Substitutions in a nanobody against the bacterial PqqA binding protein

Target, the PqqA binding protein: MHDNDIPAIAPLYRFQWEEAQNCYVLLYPEGMIKLNLSAGEILEHCNGKLNINAIIALLQQKYPQANLANDVREFLETAHNNGWLSTEN

Starting nanobody (VHH): EVQLVESGGGLVQPGRSLTLSCAASGFSAGFYTTGWYRQAPGKQRELVAAIDGDRTKYADSVKGRFTISRDNAKNSIYLQMNSLRPEDTALYYCAARGYTDLSKIYWGQGTQVTVSS

Computed backbone of the complex, before any changes:
Amino acid sequence: MHDNDIPAIAPLYRFQWEEAQNCYVLLYPEGMIKLNLSAGEILEHCNGKLNINAIIALLQQKYPQANLANDVREFLETAHNNGWLSTEN
Amino acid sequence: EVQLVESGGGLVQPGRSLTLSCAASGFSAGFYTTGWYRQAPGKQRELVAAIDGDRTKYADSVKGRFTISRDNAKNSIYLQMNSLRPEDTALYYCAARGYTDLSKIYWGQGTQVTVSS
Repeated sequence: MHDNDIPAIAPLYRFQWEEAQNCYVLLYPEGMIKLNLSAGEILEHCNGKLNINAIIALLQQKYPQANLANDVREFLETAHNNGWLSTEN
Repeated sequence: EVQLVESGGGLVQPGRSLTLSCAASGFSAGFYTTGWYRQAPGKQRELVAAIDGDRTKYADSVKGRFTISRDNAKNSIYLQMNSLRPEDTALYYCAARGYTDLSKIYWGQGTQVTVSS
């Protein structure tokens, strides 16, 4: 994935907060994937309207003492490889 | 590559304190679910404490005595162990799991804590 790509949750998956699990999840026909807090926070911005640079910038504003860019890129690459994301340029 | 290096173990008298440190590399500790496990001789490895974002979790046997923390600037995780008891004697492992419950768990080599008179 490239920094100008615009990620969105892939059609097979539904991203939401799951009250019973007290965590973010990705739902799909055969099951559920539990997400840690950081993964859920990144996926909240994968809305088909923000490119990867914009997502990094928003998260970096929220956590100004952290260097998040490589971590966000690594997560998005993993999520894309797992088929959780679709992209538009 | 993901690496976890523990330090701070040693021999200590009952009632005393130790701080364990875990230096993380190849990932940001603030983005992973990280924590400490321990394994006493002849026993199974058990969770001691975990941290995910601002949320912490502790084994019942250590609640009120142990505190987990994270320093994002140093990319390090700590376990403050107070009021140590002989039953806390174990090999302590730093552990990290990435973004989901399907992610691989990465383990350190361990640091020995021995609580004895």

The site runs from a target strand (Ile33, Lys34) through a short loop containing Asn36 and onto a helical surface that includes Leu37, Ser38, Ala39, Ile42, Asp71 and Phe75. The nanobody's CDR3 pairs with the target backbone at Lys34 and Asn36, CDR1 lies against the helical surface, and CDR2 meets target Leu37. Residues are numbered sequentially along each chain, not by an antibody scheme.

All structures and effects on binding described here are computed, not measured. Each mutant is made from, and compared with, the baseline, meaning the best design so far.

1. Y99N replaces a CDR3 tyrosine that rests on target Ala39 and Phe75, hydrogen-bonds to the Asp71 backbone and pairs backbone to backbone with Asn36. Predicted binding is about unchanged, and the starting design remains the baseline. Asn99 keeps the pairing and packing but trades the Asp71 bond for one to target Asn36, while binder Gly98 loses its own bond to Asn36. These changes may roughly cancel.

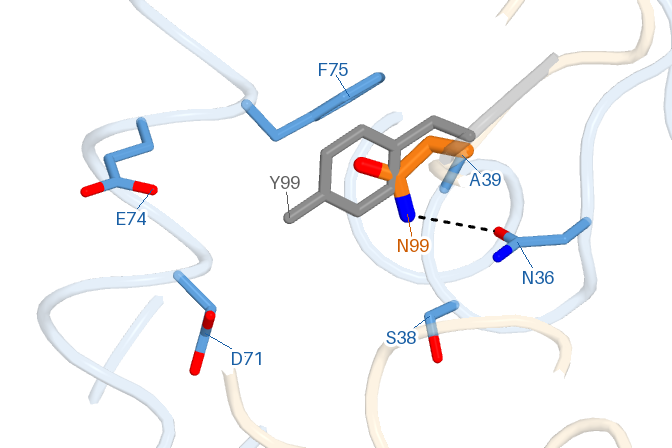
Y99N near target Asn36, Ala39, Asp71 and Phe75, with the old side chain gray, the new one orange and target residues blue. In every panel, a dashed line is a polar contact in that particular model; the discussion ignores those that don't recur across predictions.

2. D52T/G98S alters CDR2 and CDR3 together. Binder Asp52 lies against target Asn36 and Leu37 and hydrogen-bonds to the Leu37 backbone, while the backbone of binder Gly98 bonds to Asn36. The mutant is a far poorer predicted binder and is dropped. It cannot be placed reliably on the target, and the effects of the two substitutions cannot be separated.

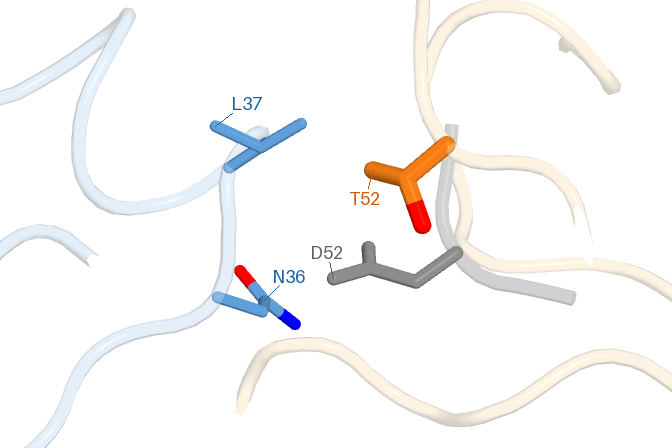
D52T beside target Asn36 and Leu37.

3. Y99F removes the hydroxyl from the CDR3 tyrosine that touches target Ala39 and Phe75 and bonds to the Asp71 backbone. This is predicted to improve binding, and the mutant becomes the baseline. Phe99 keeps the backbone pairing and existing packing, and also presses against target Ser38 and Asp71, although binder Gly30 loses its bond to Ser38. A fully nonpolar ring probably fits well enough here to outweigh the lost hydrogen bonds.

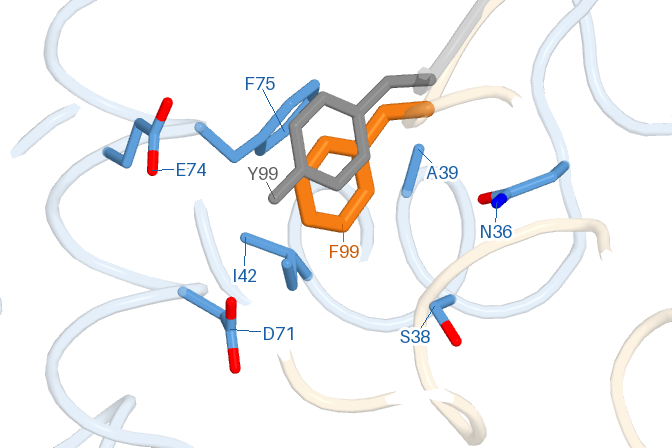
Y99F among target Ser38, Ala39, Asp71 and Phe75.

4. D52F/G53F puts two aromatic rings into CDR2, where Asp52 holds target Asn36 and Leu37 and Gly53 only grazes Leu37. A large predicted loss follows, so the baseline stands. No dependable bound structure emerges. Crowding and loss of the aspartate's hydrogen bond are both plausible causes, but neither substitution can be singled out.

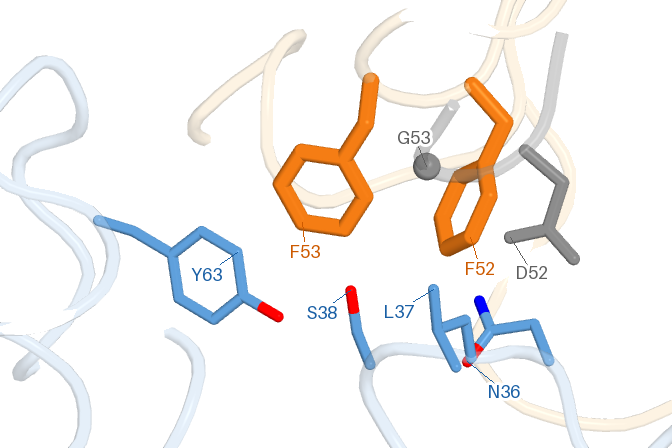
D52F/G53F with target Asn36, Leu37, Ser38 and Tyr63.

5. F31M/D101S changes CDR1 and CDR3. Binder Phe31 contacts target Ser38, Ile42, Tyr63, Leu68 and Val72, with backbone bonds to Asn36 and Ser38. Binder Asp101 lies against target Lys34 and bonds to its backbone. The mutant is a better predicted binder, and both substitutions are carried forward. Met31 keeps the backbone bonds and touches target Ser38, Leu68 and Asp71, while Ser101 preserves the Lys34 contacts. Binder Gly30 regains its Ser38 bond, and Phe99 and Thr100 reach target Ile42 and Leu35, respectively. A flexible methionine or a smaller, neutral serine may let the loops settle, but the credit cannot be divided.

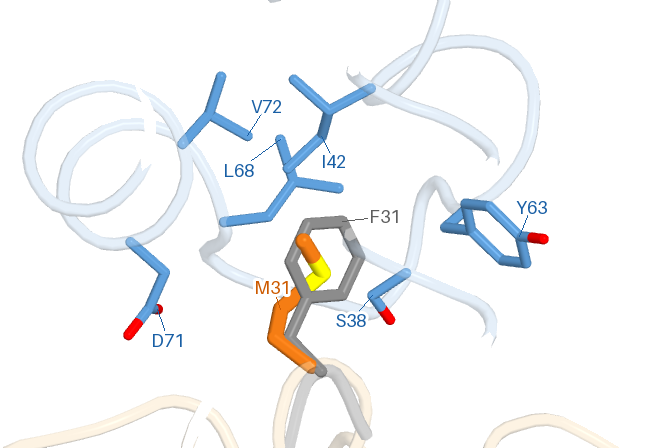
F31M among target Ser38, Ile42, Tyr63, Leu68, Asp71 and Val72.

6. F99L puts a branched aliphatic side chain in place of the CDR3 ring that now touches target Ser38, Ala39, Ile42, Asp71 and Phe75. It is expected to hurt binding greatly, and Phe99 stays. Leu99 keeps the backbone pairing and leans on target Asn36 but misses Ile42 and Asp71, and binder Thr100 loses target Ile33. Hydrophobicity alone seems insufficient without the ring's reach.

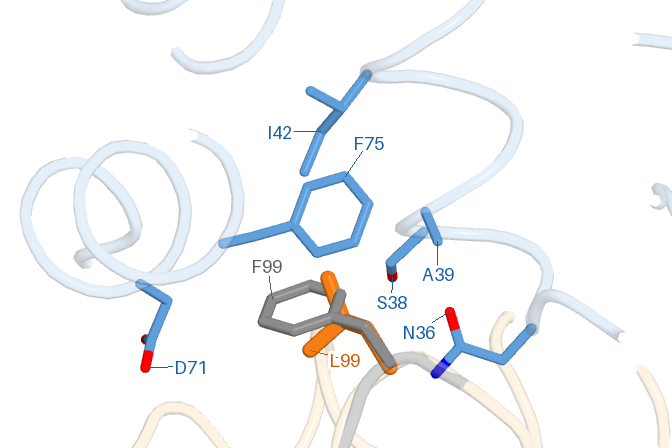
F99L with target Asn36, Ile42, Asp71 and Phe75.

7. S28K places a long, positive side chain at a CDR1 position whose backbone bonds to target Asp71. The substitution is predicted to destabilize the complex strongly and is not kept. Lys28 forms a salt bridge with Asp71 and contacts target Asn67, bonding to its backbone. However, the original backbone bond disappears, binder Gly30 loses target Ser38, and binder Phe99 loses Ile42 and Asp71. The charge pair apparently cannot repay this disturbance.

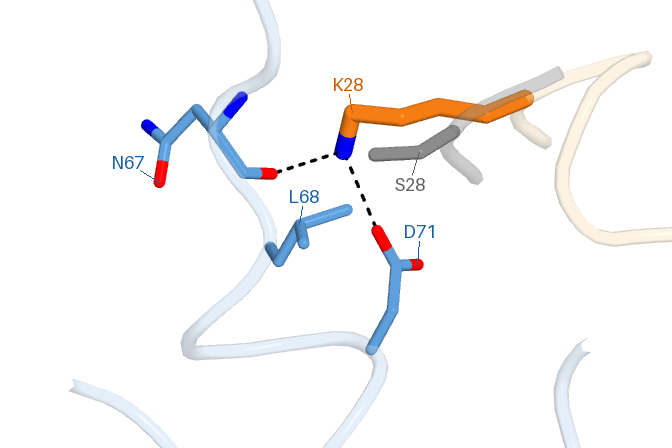
S28K near target Asn67, Leu68 and Asp71.

8. D54M replaces a CDR2 aspartate that only brushes target Leu37. The result is a poorer predicted binder, and the baseline holds. Met54 finds no lasting contact, and binder Arg55 loses its packing against target Trp17. The cost may be indirect, through the shape of CDR2.

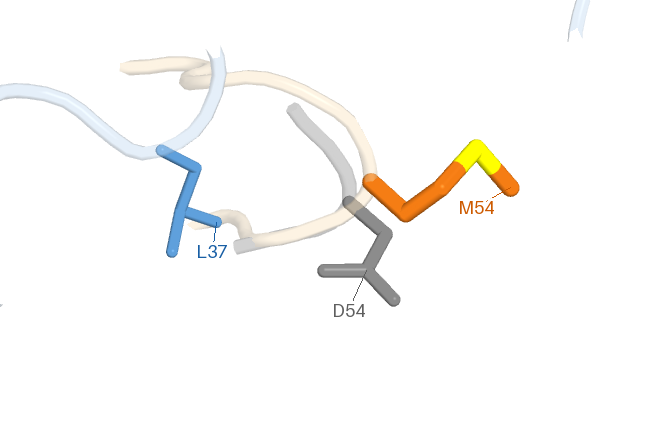
D54M beside target Leu37.

9. F99W enlarges the CDR3 ring seated among target Ser38, Ala39, Ile42, Asp71 and Phe75. This is predicted to impair binding, so phenylalanine is retained. Trp99 touches the same residues, but binder Arg55 loses target Trp17 and binder Leu102 loses target Trp84. Accommodating the larger ring may shift other parts of the interface.

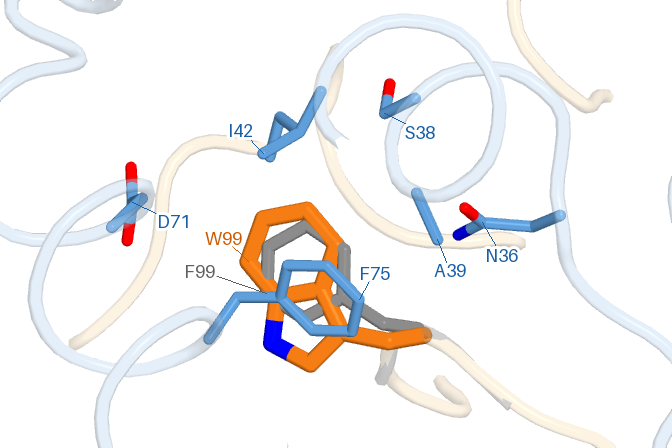
F99W among target Ser38, Ala39, Ile42, Asp71 and Phe75.

10. F99Y restores the starting hydroxyl to the same ring, next to target Ile42 and Asp71. The outcome is a predicted loss, and the baseline is unchanged. Tyr99 keeps the backbone pairing but rests only on target Ala39 and Phe75, without its earlier bond to Asp71. Binder Ser28 also loses its Asp71 bond, and binder Leu102 leaves target Trp84. Consistent with mutant 3, the hydroxyl seems to keep the ring from seating fully.

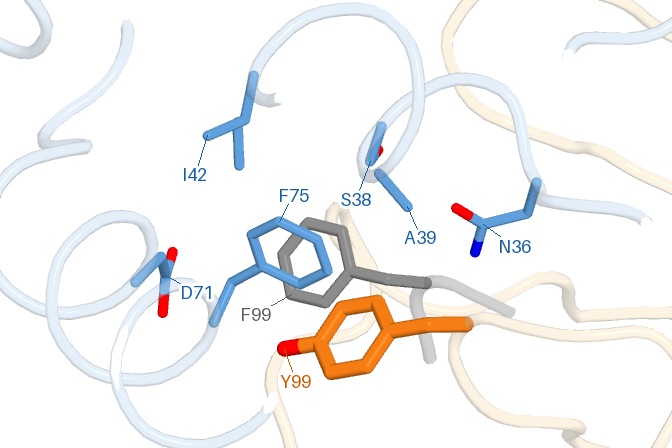
F99Y with target Ala39, Ile42, Asp71 and Phe75.

11. F99N substitutes a small amide for the ring spanning target Ser38, Ala39, Ile42, Asp71 and Phe75. The mutant is a much poorer predicted binder and is set aside. Asn99 adds a hydrogen bond to target Asn36 but packs against only Ala39 and Phe75, and binder Leu102 loses target Trp84. Asparagine roughly matches tyrosine in mutant 1, but the present baseline probably has more packing to lose.

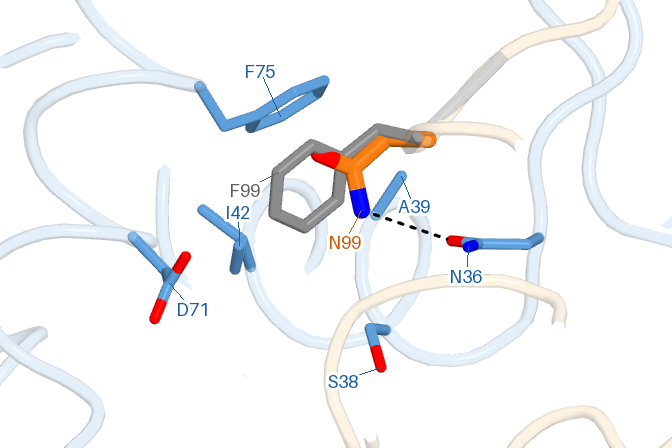
F99N with target Asn36, Ala39, Ile42 and Phe75.

12. Y32H/D52I changes CDR1 Tyr32, in marginal contact with target Asn36, Asp71 and Glu74, and CDR2 Asp52, which bonds to the target Leu37 backbone. The pair is predicted to impair binding severely, and neither substitution is kept. The bound arrangement is too uncertain for contacts to explain the result.

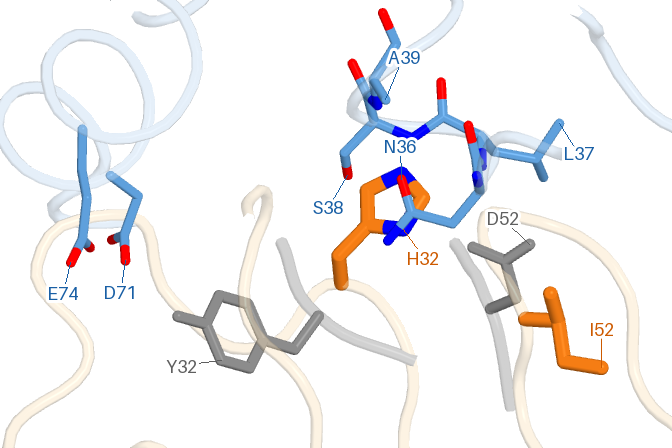
Y32H/D52I laid onto the baseline's pose, near target Asn36, Leu37, Asp71 and Glu74.

13. T100V swaps a hydroxyl for a methyl group in a CDR3 residue lying on target Ile33, Leu35 and Trp84. The predicted loss is large, and Thr100 stays. Val100 keeps Ile33 and Trp84 but loses Leu35. Binder Leu102 comes away from Ile33 and Trp84, and target Ile42 touches binder Met31 instead of Phe99. The hydroxyl may help shape CDR3, though it shows no hydrogen bond to the target that would explain so large an effect.

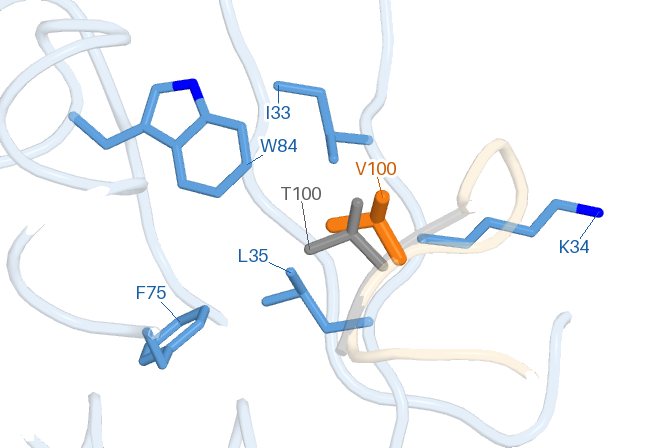
T100V near target Ile33, Leu35 and Trp84.

14. D52S shortens and neutralizes the CDR2 aspartate that contacts target Asn36 and Leu37 and bonds to the Leu37 backbone. This single substitution is expected to hurt greatly and is discarded. Ser52 hardly reaches either residue, and the bond is gone. Serine is probably too short to replace a carboxylate accepting a hydrogen bond from a backbone NH.

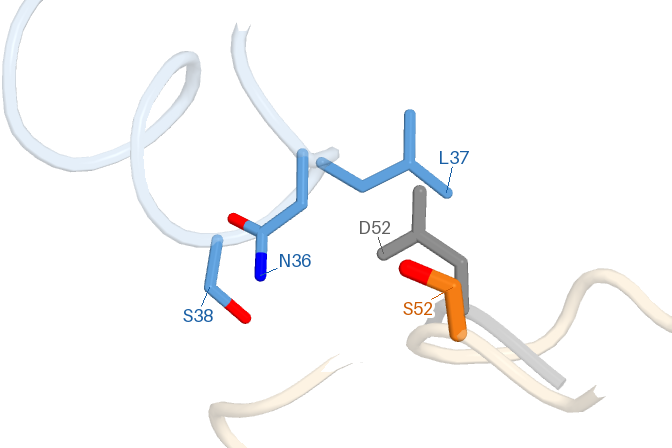
D52S beside target Asn36, Leu37 and Ser38.

15. S28E introduces a negative charge where the CDR1 backbone bonds to target Asp71. The complex is predicted to be much less stable, so Ser28 remains. Glu28 keeps that bond and adds contact with target Asn67, so the contacts alone do not explain the loss. Repulsion from Asp71 is possible, but since lysine also fares badly, length may be the shared problem.

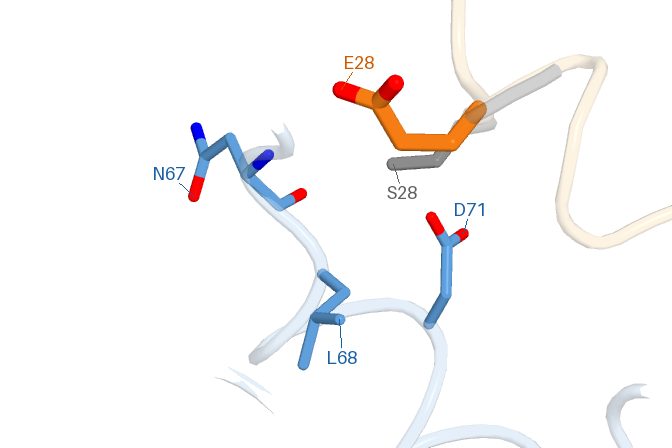
S28E near target Asn67, Leu68 and Asp71.

16. D52L replaces the aspartate at target Asn36 and Leu37 with a nonpolar side chain of similar shape. It gives a far poorer predicted binder and is not carried forward. Leu52 touches only Asn36 and cannot make the side-chain hydrogen bond. Binder Gly30 loses its bond to target Ser38, and binder Arg55 loses contacts with target Trp17 and Asn22. Together with D52S, this suggests that the position needs both reach and polarity.

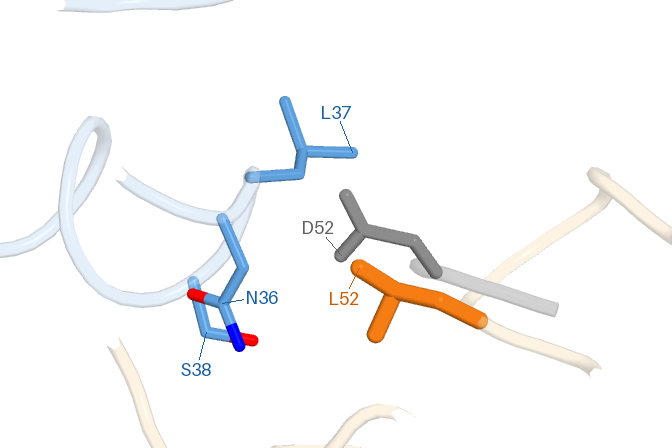
D52L beside target Asn36, Leu37 and Ser38.

17. G30A adds a methyl group to a CDR1 glycine whose backbone bonds to target Ser38. The result is a predicted gain, and Ala30 joins the baseline. The bond persists, and the new packing appears elsewhere: binder Ser28 on target Leu68, binder Met31 on target Tyr63, and framework Asn72 on target Ala66. Alanine restricts the backbone more than glycine does and may steady CDR1 in a shape that fits.

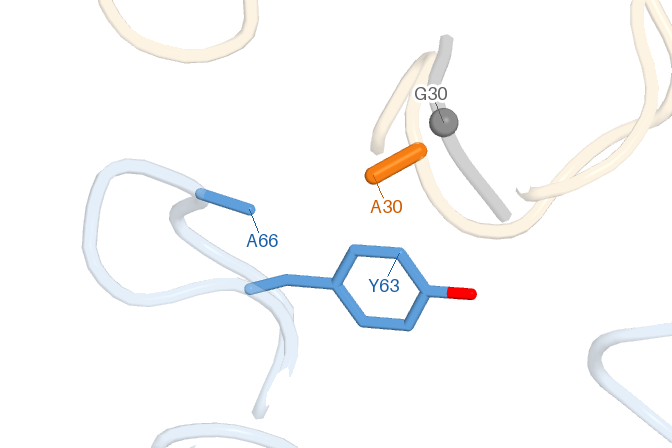
G30A near target Tyr63 and Ala66.

18. G98Q adds a long polar side chain to a CDR3 glycine that now only skims target Asn36. This is predicted to impair binding sharply, and glycine is kept. Gln98 hydrogen-bonds to target Glu74, but binder Ala30 loses its bond to target Ser38, and binder Phe99 loses Ser38 and Ile42. Making room for glutamine probably displaces the neighboring ring.

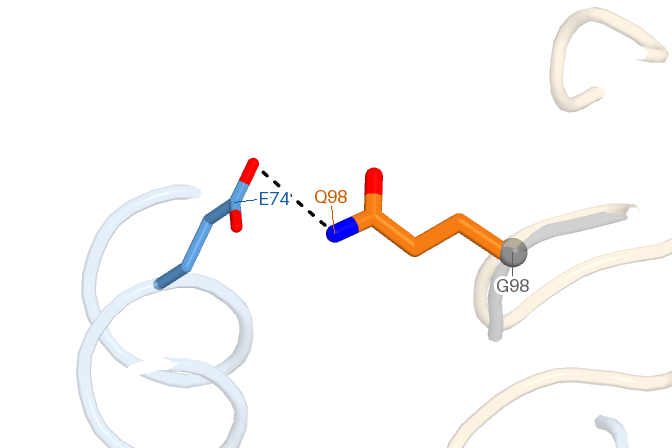
G98Q beside target Glu74.

19. M31Y/F99I changes CDR1 Met31, which lies on target Ser38, Tyr63, Leu68 and Asp71, and CDR3 Phe99, which lies on target Ser38, Ala39, Ile42, Asp71 and Phe75. The pair brings a large predicted loss, leaving the baseline as it is. No reliable placement is available to show new contacts. Removing the ring at 99 may contribute, as in F99L, but neither substitution is tested alone.

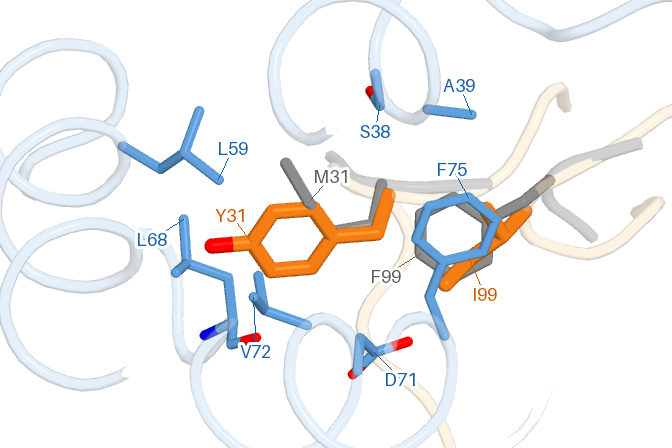
M31Y/F99I laid onto the baseline's pose, among target Ser38, Ala39, Leu68, Asp71 and Phe75.

The best design overall is mutant 17, which carries G30A/F31M/Y99F/D101S. It is a far better predicted binder than the starting nanobody, and its interface is modelled with confidence.

Final sequence: EVQLVESGGGLVQPGRSLTLSCAASGFSAAMYTTGWYRQAPGKQRELVAAIDGDRTKYADSVKGRFTISRDNAKNSIYLQMNSLRPEDTALYYCAARGFTSLSKIYWGQGTQVTVSS

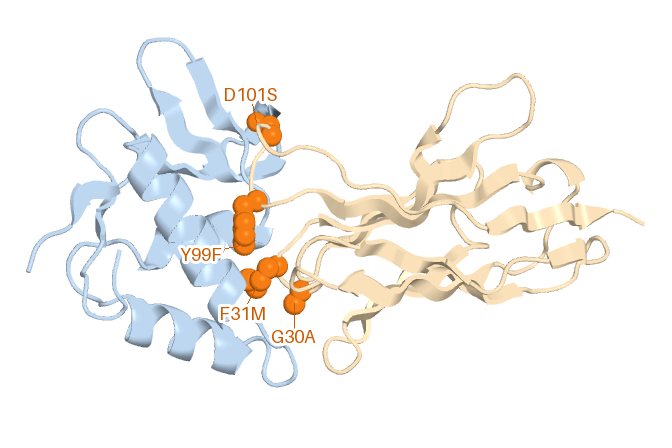
The final complex, with the target pale blue, the binder pale orange and the side chains that differ from the start shown as orange spheres.

Against this target, the predictions favor a binder that anchors its backbone by hydrogen bonds to target Lys34, Asn36, Ser38 and Asp71, with closely fitted side chains around them. At binder position 99, phenylalanine best suits the surface around target Ala39, Ile42 and Phe75. Tyrosine and tryptophan are poorer there, and leucine and asparagine much poorer. Position 52 favors aspartate, which bonds to the target Leu37 backbone, and position 100 favors threonine over valine against target Ile33, Leu35 and Trp84.

In CDR1, the predictions favor small residues, serine at 28 and alanine at 30. Met31 on the helical surface and Ser101 along the target strand are favored as a pair, with their separate effects unknown. Binder Arg55 and Leu102 also contribute modelled contacts but are never varied.

The predictions argue against replacing binder Asp52, and against long charged side chains at 28, methionine at 54 and glutamine at 98. A new salt bridge or hydrogen bond is not expected to help when it comes at the cost of Phe99's packing and the backbone bonds nearby.